User: This site on a Streptomyces SH3 domain-containing protein combines nonpolar strand residues, loops containing proline and alanine, and several arginines. How does a nanobody cover the greasy parts while satisfying exposed backbone and accommodating positive charge?

Target: MHLTRRLFTTAAAFVLATALSTAPPAAAAPTASAPCTSMWKAAHKVAVRKPAGNEGPVATTASPLVRYLRRGEKVRSCVVAIGRGGRSAYQECGGGSQWRIVLGGQVPARCLKRARP

Starting nanobody: QVQLQESGGGLVQAGGSLRLSCTTSGRTSSIKAVSWFRQAPGEEREFVGAIKLSRSILYYADSVKGRFTISRDNAKNTFYLQMNSLKTEDTAVYYCAAIRGRRPIFVINEYYYWGQGTQVTVSS

This is the structural model for those sequences.
């Protein structure tokens, strides 16, 4: 005399939580970047300089000259480099140590004014 | 091989702040620069800022200059993007990326090592 329990209602509805373990795919290297549309205008003739290979990545007033911007010349740029003063400092255009990245090199940022495209 | 992983994304109100982290692992001694990029829905990936590791030189896009700050913690192999004064137009997926060797840091195709991204949503 044993009461057999009917415990067997367990069809384990077997919850396979297949973990959605899809790691996001490794990001493919992008082939294009957002276009830069910001324009800047030289108030006077100003040198475009590129750091020499043995310099740091921020230009100085001694960095190799690439070209001049003429008074009123417009250039496209969306990025500045933050100089630390010292060799990156310039006295031109009220002085500073920020350099605007333009095609071919860098320009003292204070020598350019925002312009319409 | 170099691996990067972003963290710290989330929802934040306009005017708020958020700090993103980029943890690097693997052959990290060869990294010459770490950059942040962002991509809003339907847009191309946009440069945000970079740090060149020799002398820790900083670069910022105009859209974030004065609001965002990049820093690093060498002990943790971690780079940070501190985002202050957030605007709704800062809403994007933020990626960290790395360059090995001497390569142009403003050319997106020069970045071979990418994290998977972290979402930042700025509500008005």
């Amino acid at each position: 005399m044993h009461l057999t329990r009917r415990l067997f209602t367990t069809a384990a509805a077997f919850v396979l939580a297949t973990a959605l373990s899809t790691a996001p795919p490794a990001a493919a290297a992008p082939t294009a970047s957002a276009p830069c549309t910001s324009m800047w205008k030289a108030a006077h003739k100003v040198a475009v300089r590129k750091p020499a290979g043995n310099e740091g990545p921020v230009a100085t007033t001694a960095s190799p000259l690439v070209r001049y911007l003429r008074r009123g010349e417009k250039v496209r740029s969306c990025v500045v480099a933050i100089g630390r003063g010292g060799r990156s400092a310039y006295q031109e255009c009220g002085g500073g140590s920020q350099w605007r990245i333009v095609l071919g090199g860098q320009v003292p940022a204070r020598c350019l004014k925002r312009a319409r495209p | 091989q170099v691996q990067l992983q972003e963290s710290g994304g989330g929802l934040v109100q306009a005017g708020g702040s958020l700090r993103l982290s980029c943890t690097t692992s693997g052959r990290t001694s060869s990294i010459k620069a770490v950059s942040w990029f962002r991509q809003a829905p339907g847009e191309e990936r946009e440069f945000v800022g970079a740090i060149k590791l020799s002398r820790s030189i900083l670069y910022y896009a105009d859209s974030v200059k004065g609001r965002f700050t990049i820093s690093r913690d060498n002990a943790k192999n971690t780079f940070y993007l501190q985002m202050n004064s957030l605007k709704t137009e800062d809403t994007a997926v933020y990626y960290c990326a790395a360059i090995r060797g001497r390569r142009p840091i403003f050319v997106i195709n020069e970045y071979y090592y990418w994290g998977q991204g972290t979402q930042v949503t700025v509500s008005s």

Reply: We can compare replacements in the binder, judging each trial against the working design, the best so far. All structures and binding outcomes here are computed, not measured. Numbering runs sequentially along each chain, without an antibody scheme.

User: Should asparagine in place of Ile57, with alanine in place of Ile108, go into affinity maturation?

Reply: Yes; the pair is predicted to boost binding greatly, and both enter the working design. In CDR2, Asn57 touches target Pro57 as isoleucine does. In CDR3, Ile108 lies against target Pro30 and Ser33, whereas Ala108 meets Thr31 and Ser33 and adds a backbone hydrogen bond to Ser33. A smaller side chain may let the backbone approach, though neither replacement is isolated.

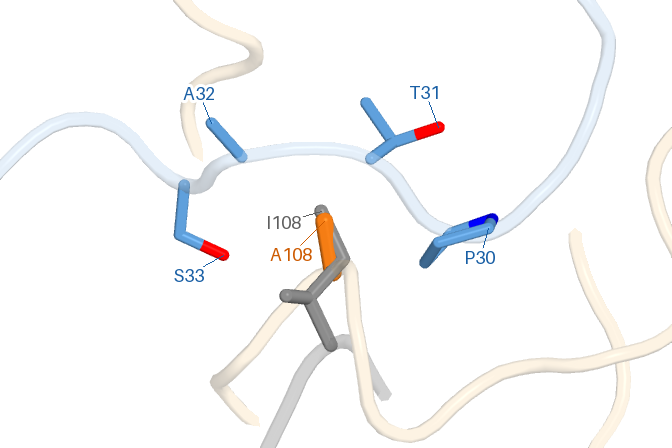
Alanine (orange) in place of Ile108 (gray), with target residues Pro30 to Ser33 in blue. Only one of the repeated predictions is pictured each time, with dashes for its possible hydrogen bonds; the text goes by what most predictions agree on, which may be fewer bonds.

User: Would valine in place of Ala108 be a gain or a loss?

Reply: A predicted loss, so alanine stays. Valine keeps the contact and hydrogen bond with target Ser33 but loses Thr31. Its branched side chain probably fits less well against this loop.

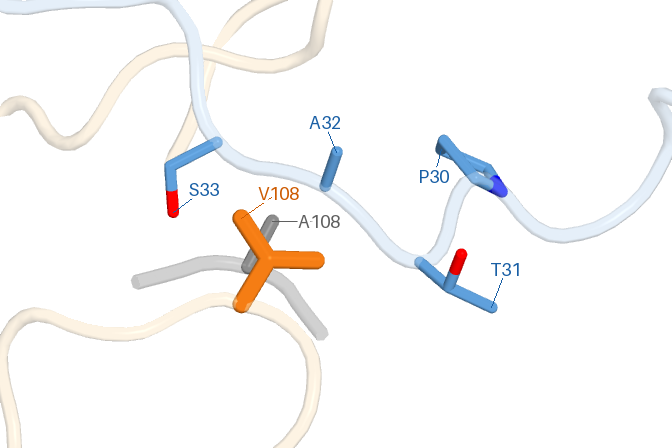
Valine in place of Ala108, beside target Pro30 to Ser33.

User: With valine in place of Tyr59 and threonine in place of Ala108, how does the binder compare?

Reply: It is predicted to bind far worse, and neither is kept. In the working design, Tyr59 of CDR2 rests on target Ala81, and Ala108 on Thr31 and Ser33. The variant cannot be placed reliably on the target, so it offers no contacts to explain the loss.

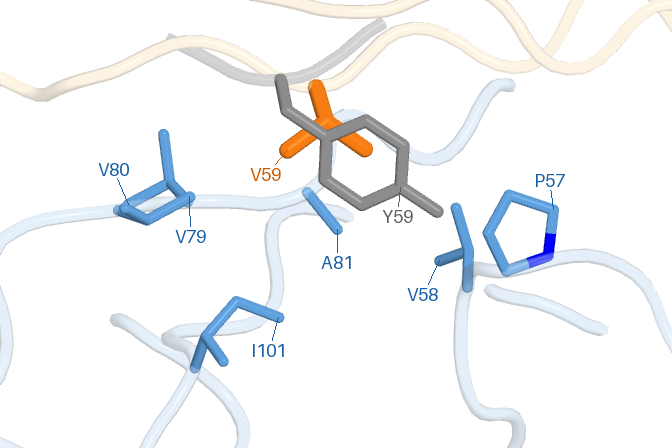
Valine in place of Tyr59, with target Pro57, Val79, Ala81 and Ile101.

User: Is tryptophan in place of Asn57 an improvement?

Reply: Yes, a predicted improvement, and it joins the working design. Asparagine touches only target Pro57, while tryptophan also reaches Val58 and Arg84. The broad indole ring plausibly covers nonpolar surface that a short amide leaves exposed.

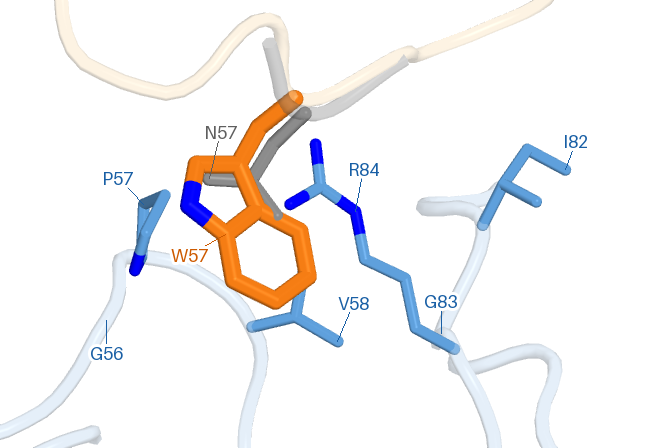
Tryptophan in place of Asn57, with target Pro57, Val58 and Arg84.

User: Should glycine in place of Arg55 and isoleucine in place of Trp57 go forward?

Reply: No; together they are expected to undermine binding severely. Ile57 retains only target Pro57, giving up Val58 and Arg84. Gly55 makes no lasting contact, and the backbone hydrogen bonds from binder positions 55 and 56 to target Arg84 disappear. Reduced coverage and a more flexible CDR2 could both contribute.

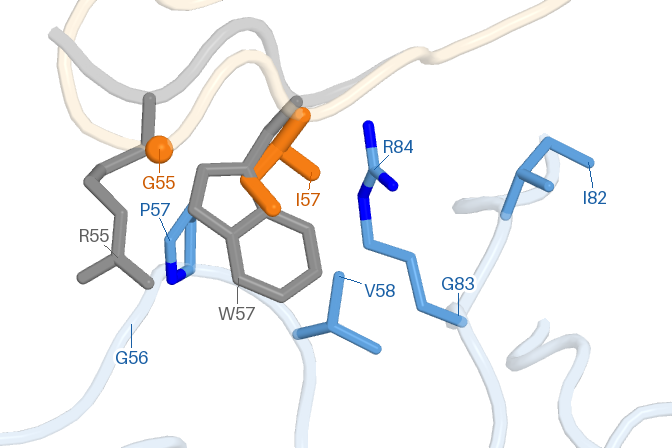
Glycine in place of Arg55 and isoleucine in place of Trp57, with target Pro57, Val58 and Arg84.

User: Would arginine in place of Asn109 be a gain or a loss?

Reply: A large computed loss, so Asn109 remains in CDR3. Both residues form a backbone-to-backbone hydrogen bond with target Thr31, and arginine even adds contact with Pro30. The contacts do not explain this result.

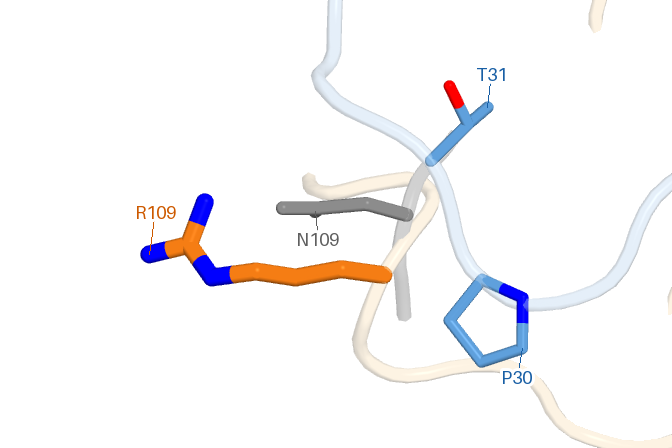
Arginine in place of Asn109, beside target Pro30 and Thr31.

User: How does the binder fare with leucine in place of Tyr59 and serine in place of Ala108?

Reply: Its modelled binding is far worse, and both are dropped. No dependable arrangement emerges to compare with the old contacts at target Ala81, Thr31 and Ser33. Both trials with an aliphatic residue at binder position 59 end this way, suggesting that the ring matters, but each also alters position 108.

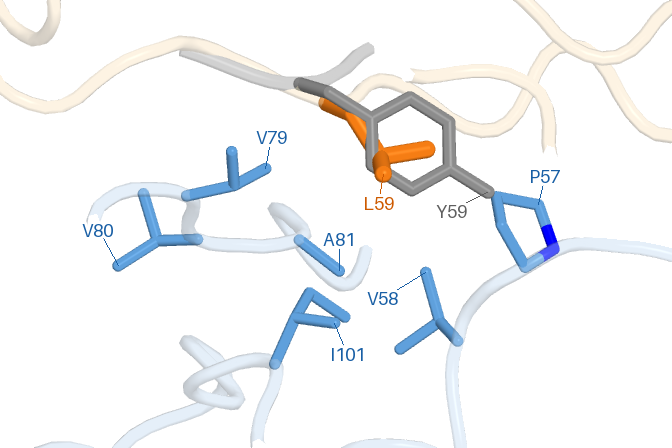
Leucine in place of Tyr59, with target Pro57, Val79, Ala81 and Ile101.

User: Does phenylalanine in place of Lys52, with serine in place of Val107, represent an improvement?

Reply: Yes, predicted binding improves, and both are carried forward. Phe52 in CDR2 lies against target Pro57 as lysine does, while position 107 in CDR3 only grazes target Ser33 either way. Binder Tyr59 gains contact with target Val79. An aromatic face may suit the proline ring better than a charged chain, but the credit belongs to the pair.

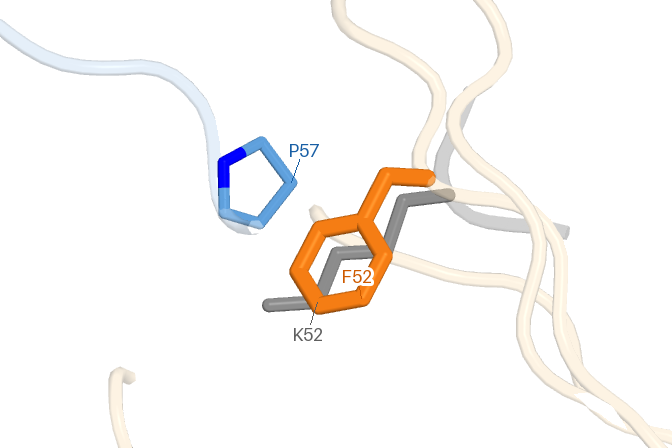
Phenylalanine in place of Lys52, beside target Pro57.

User: Should glycine in place of Arg103 go into the maturation round?

Reply: Yes; it is predicted to strengthen binding and becomes part of the working design. Neither residue at this CDR3 position touches the target consistently, so contacts give no explanation. Removing positive charge or freeing the loop might help.

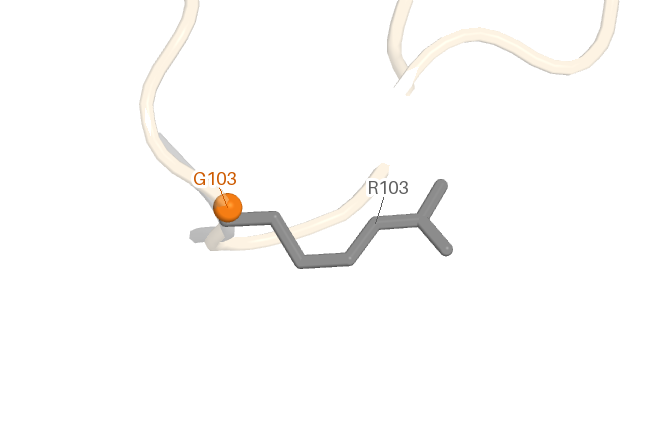
Glycine in place of Arg103, with no target residue near enough to draw.

User: Would tyrosine in place of Ser56, with glutamate in place of Trp57, be a gain or a loss?

Reply: A predicted loss, so neither stays. Ser56 hydrogen-bonds through its backbone to target Arg84, which Tyr56 merely brushes. Glu57 gains a hydrogen bond to the backbone of target Val58 but lacks tryptophan's contact with Arg84. Binder Arg55 also loses its bond to Arg84, and Leu58 its packing against target Ile82. One new hydrogen bond apparently cannot repay all that.

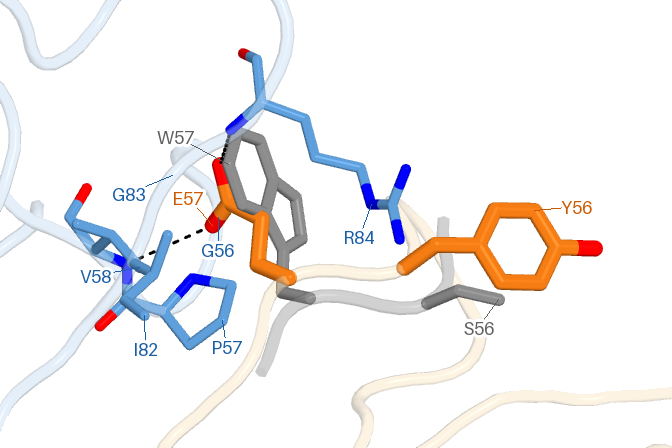
Tyrosine in place of Ser56 and glutamate in place of Trp57, with target Pro57, Val58 and Arg84.

User: With valine in place of Phe52 and tyrosine in place of Leu58, how does binding compare?

Reply: It is computed to be far worse, leaving the working design unchanged. Val52 hardly reaches target Pro57. Tyr58 in CDR2 preserves the backbone pairing with target Ile82 but loses leucine's packing there, and binder Arg55 and Ser56 lose their bonds to target Arg84. Valine may be too short, tyrosine too bulky, or both.

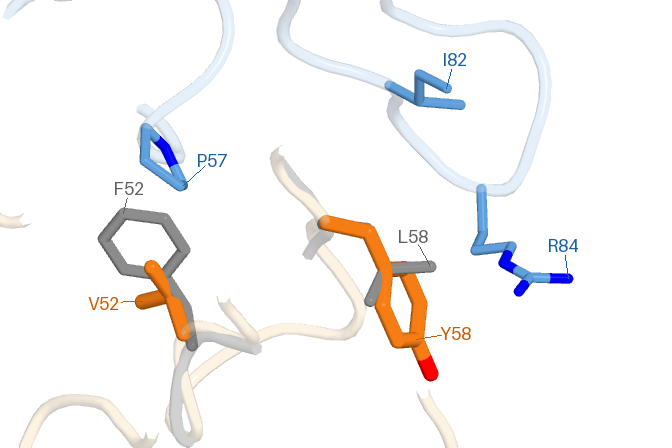
Valine in place of Phe52 and tyrosine in place of Leu58, with target Pro57, Ile82 and Arg84.

User: Is arginine in place of Leu58, with glutamine in place of Ala108, an improvement?

Reply: No, a large predicted regression, and both are set aside. Arg58 keeps the backbone bond to target Ile82 but loses the packing and brings positive charge near target Arg84. Gln108 adds contact and a hydrogen bond with target Ala32, yet binder Asn109 loses its bond to target Thr31. Charge repulsion and crowding of the loop are both plausible causes.

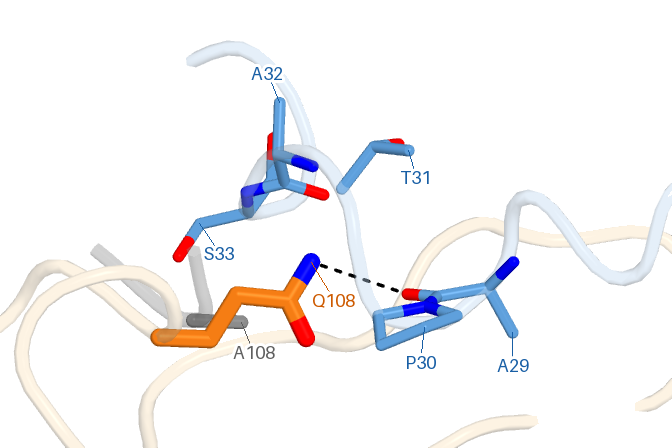
Glutamine in place of Ala108, beside target Ala29 to Ser33.

User: Should aspartate in place of Arg55 go forward?

Reply: No; it is expected to weaken binding sharply. Aspartate keeps the backbone hydrogen bond to target Arg84 and adds a salt bridge with Arg87. Meanwhile, binder Tyr59 gains contact with target Val58 but loses a hydrogen bond to Gln106. That may contribute, though it hardly accounts for so large a drop. Pairing opposite charges does not guarantee a gain.

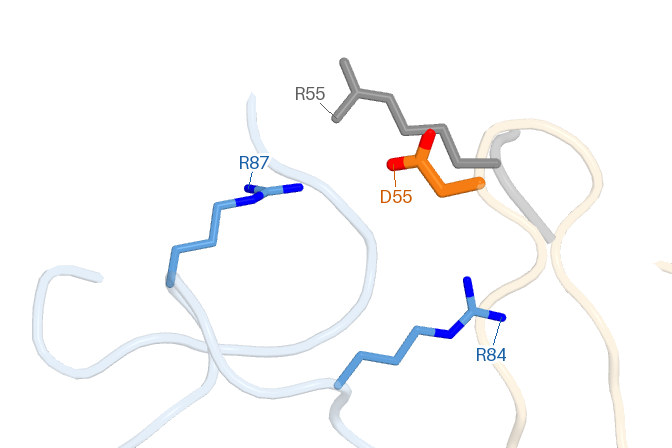
Aspartate in place of Arg55, with target Arg84 and Arg87.

User: Would histidine in place of Tyr59, with tyrosine in place of Asn109, be a gain or a loss?

Reply: A large modelled loss, so neither is adopted. In the working design, Tyr59 touches target Pro57, Val79, Ala81 and Ile101, and hydrogen-bonds to Gln106 and the Pro57 backbone. Histidine loses Val79 and both bonds. Tyr109 trades the backbone bond with target Thr31 for contact with Ala32, and the binder shifts on the target. Two separate anchors appear to be disturbed at once.

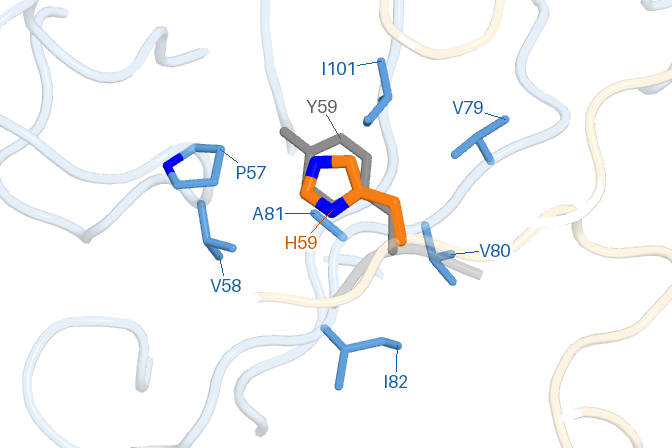
Histidine in place of Tyr59, with target Pro57, Val79, Ala81 and Ile101.

User: How does the binder compare with tryptophan in place of both Phe52 and Arg55?

Reply: It is predicted to bind far worse than the working design, which stands. Trp52 still meets target Pro57, and Trp55 retains the backbone bond to target Arg84. Only the hydrogen bond from binder Tyr59 to target Gln106 disappears, so the contacts offer a partial explanation at most.

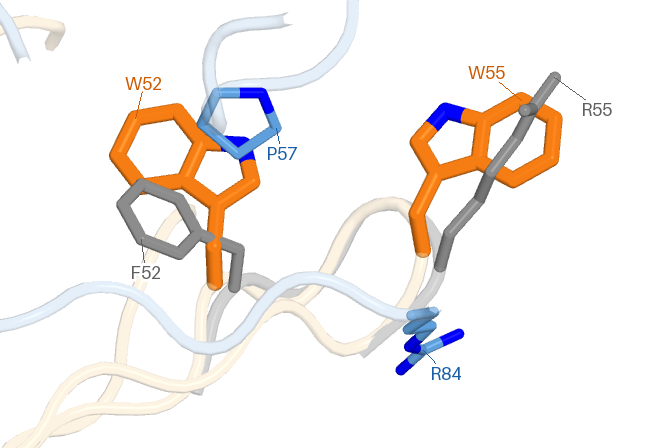
Tryptophan in place of both Phe52 and Arg55, with target Pro57 and Arg84.

User: Does tyrosine in place of Trp57 represent an improvement?

Reply: No, a predicted regression, so tryptophan stays. Tyrosine keeps target Pro57, Val58 and Arg84 but misses Gly83, which tryptophan also covers in the working design. A single ring seems too small to span this patch.

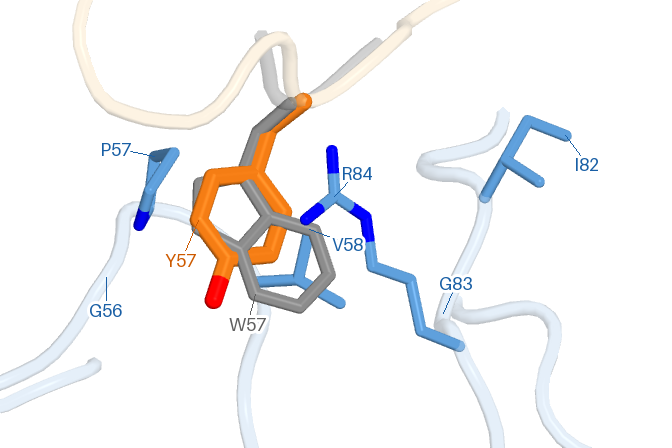
Tyrosine in place of Trp57, with target Pro57, Val58, Gly83 and Arg84.

User: Which design ranks highest overall?

Reply: The one carrying Phe52, Trp57, Gly103, Ser107 and Ala108. Its predicted binding is far better than that of the starting nanobody, and its interface is modelled with confidence.

Final sequence: QVQLQESGGGLVQAGGSLRLSCTTSGRTSSIKAVSWFRQAPGEEREFVGAIFLSRSWLYYADSVKGRFTISRDNAKNTFYLQMNSLKTEDTAVYYCAAIRGRGPIFSANEYYYWGQGTQVTVSS

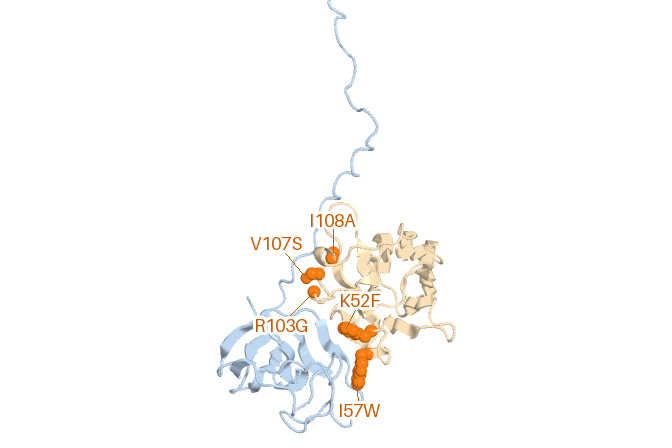
The final complex, with the target pale blue, the binder pale orange and side chains that differ from the start as orange spheres.

User: What does this target want from a binder?

Reply: The predictions favor backbone pairing supported by well-fitted nonpolar side chains. Binder Leu58, Tyr60 and Asp62 pair with the backbone of target Ile82, Val80 and Cys78, and Asp62 forms a salt bridge with target Arg100. Binder Phe47 and Phe106 cover target Val79, though of these five positions only 58 is varied.

Around target Pro57, the favored binder residues are aromatic: phenylalanine at 52, tryptophan at 57, and tyrosine at 59, which both packs and hydrogen-bonds. Along target Thr31 to Ser33, they are a small alanine at 108 and asparagine at 109. Arginine is preferred at binder position 55 and serine at 56, both bonding through their backbones to target Arg84, and glycine outranks arginine at 103.

The predictions argue against shrinking binder residue 57, enlarging 108 or 109, and placing aspartate at 55 despite its salt bridge. They also disfavor giving up Leu58 or Tyr59, although that evidence comes only from paired replacements.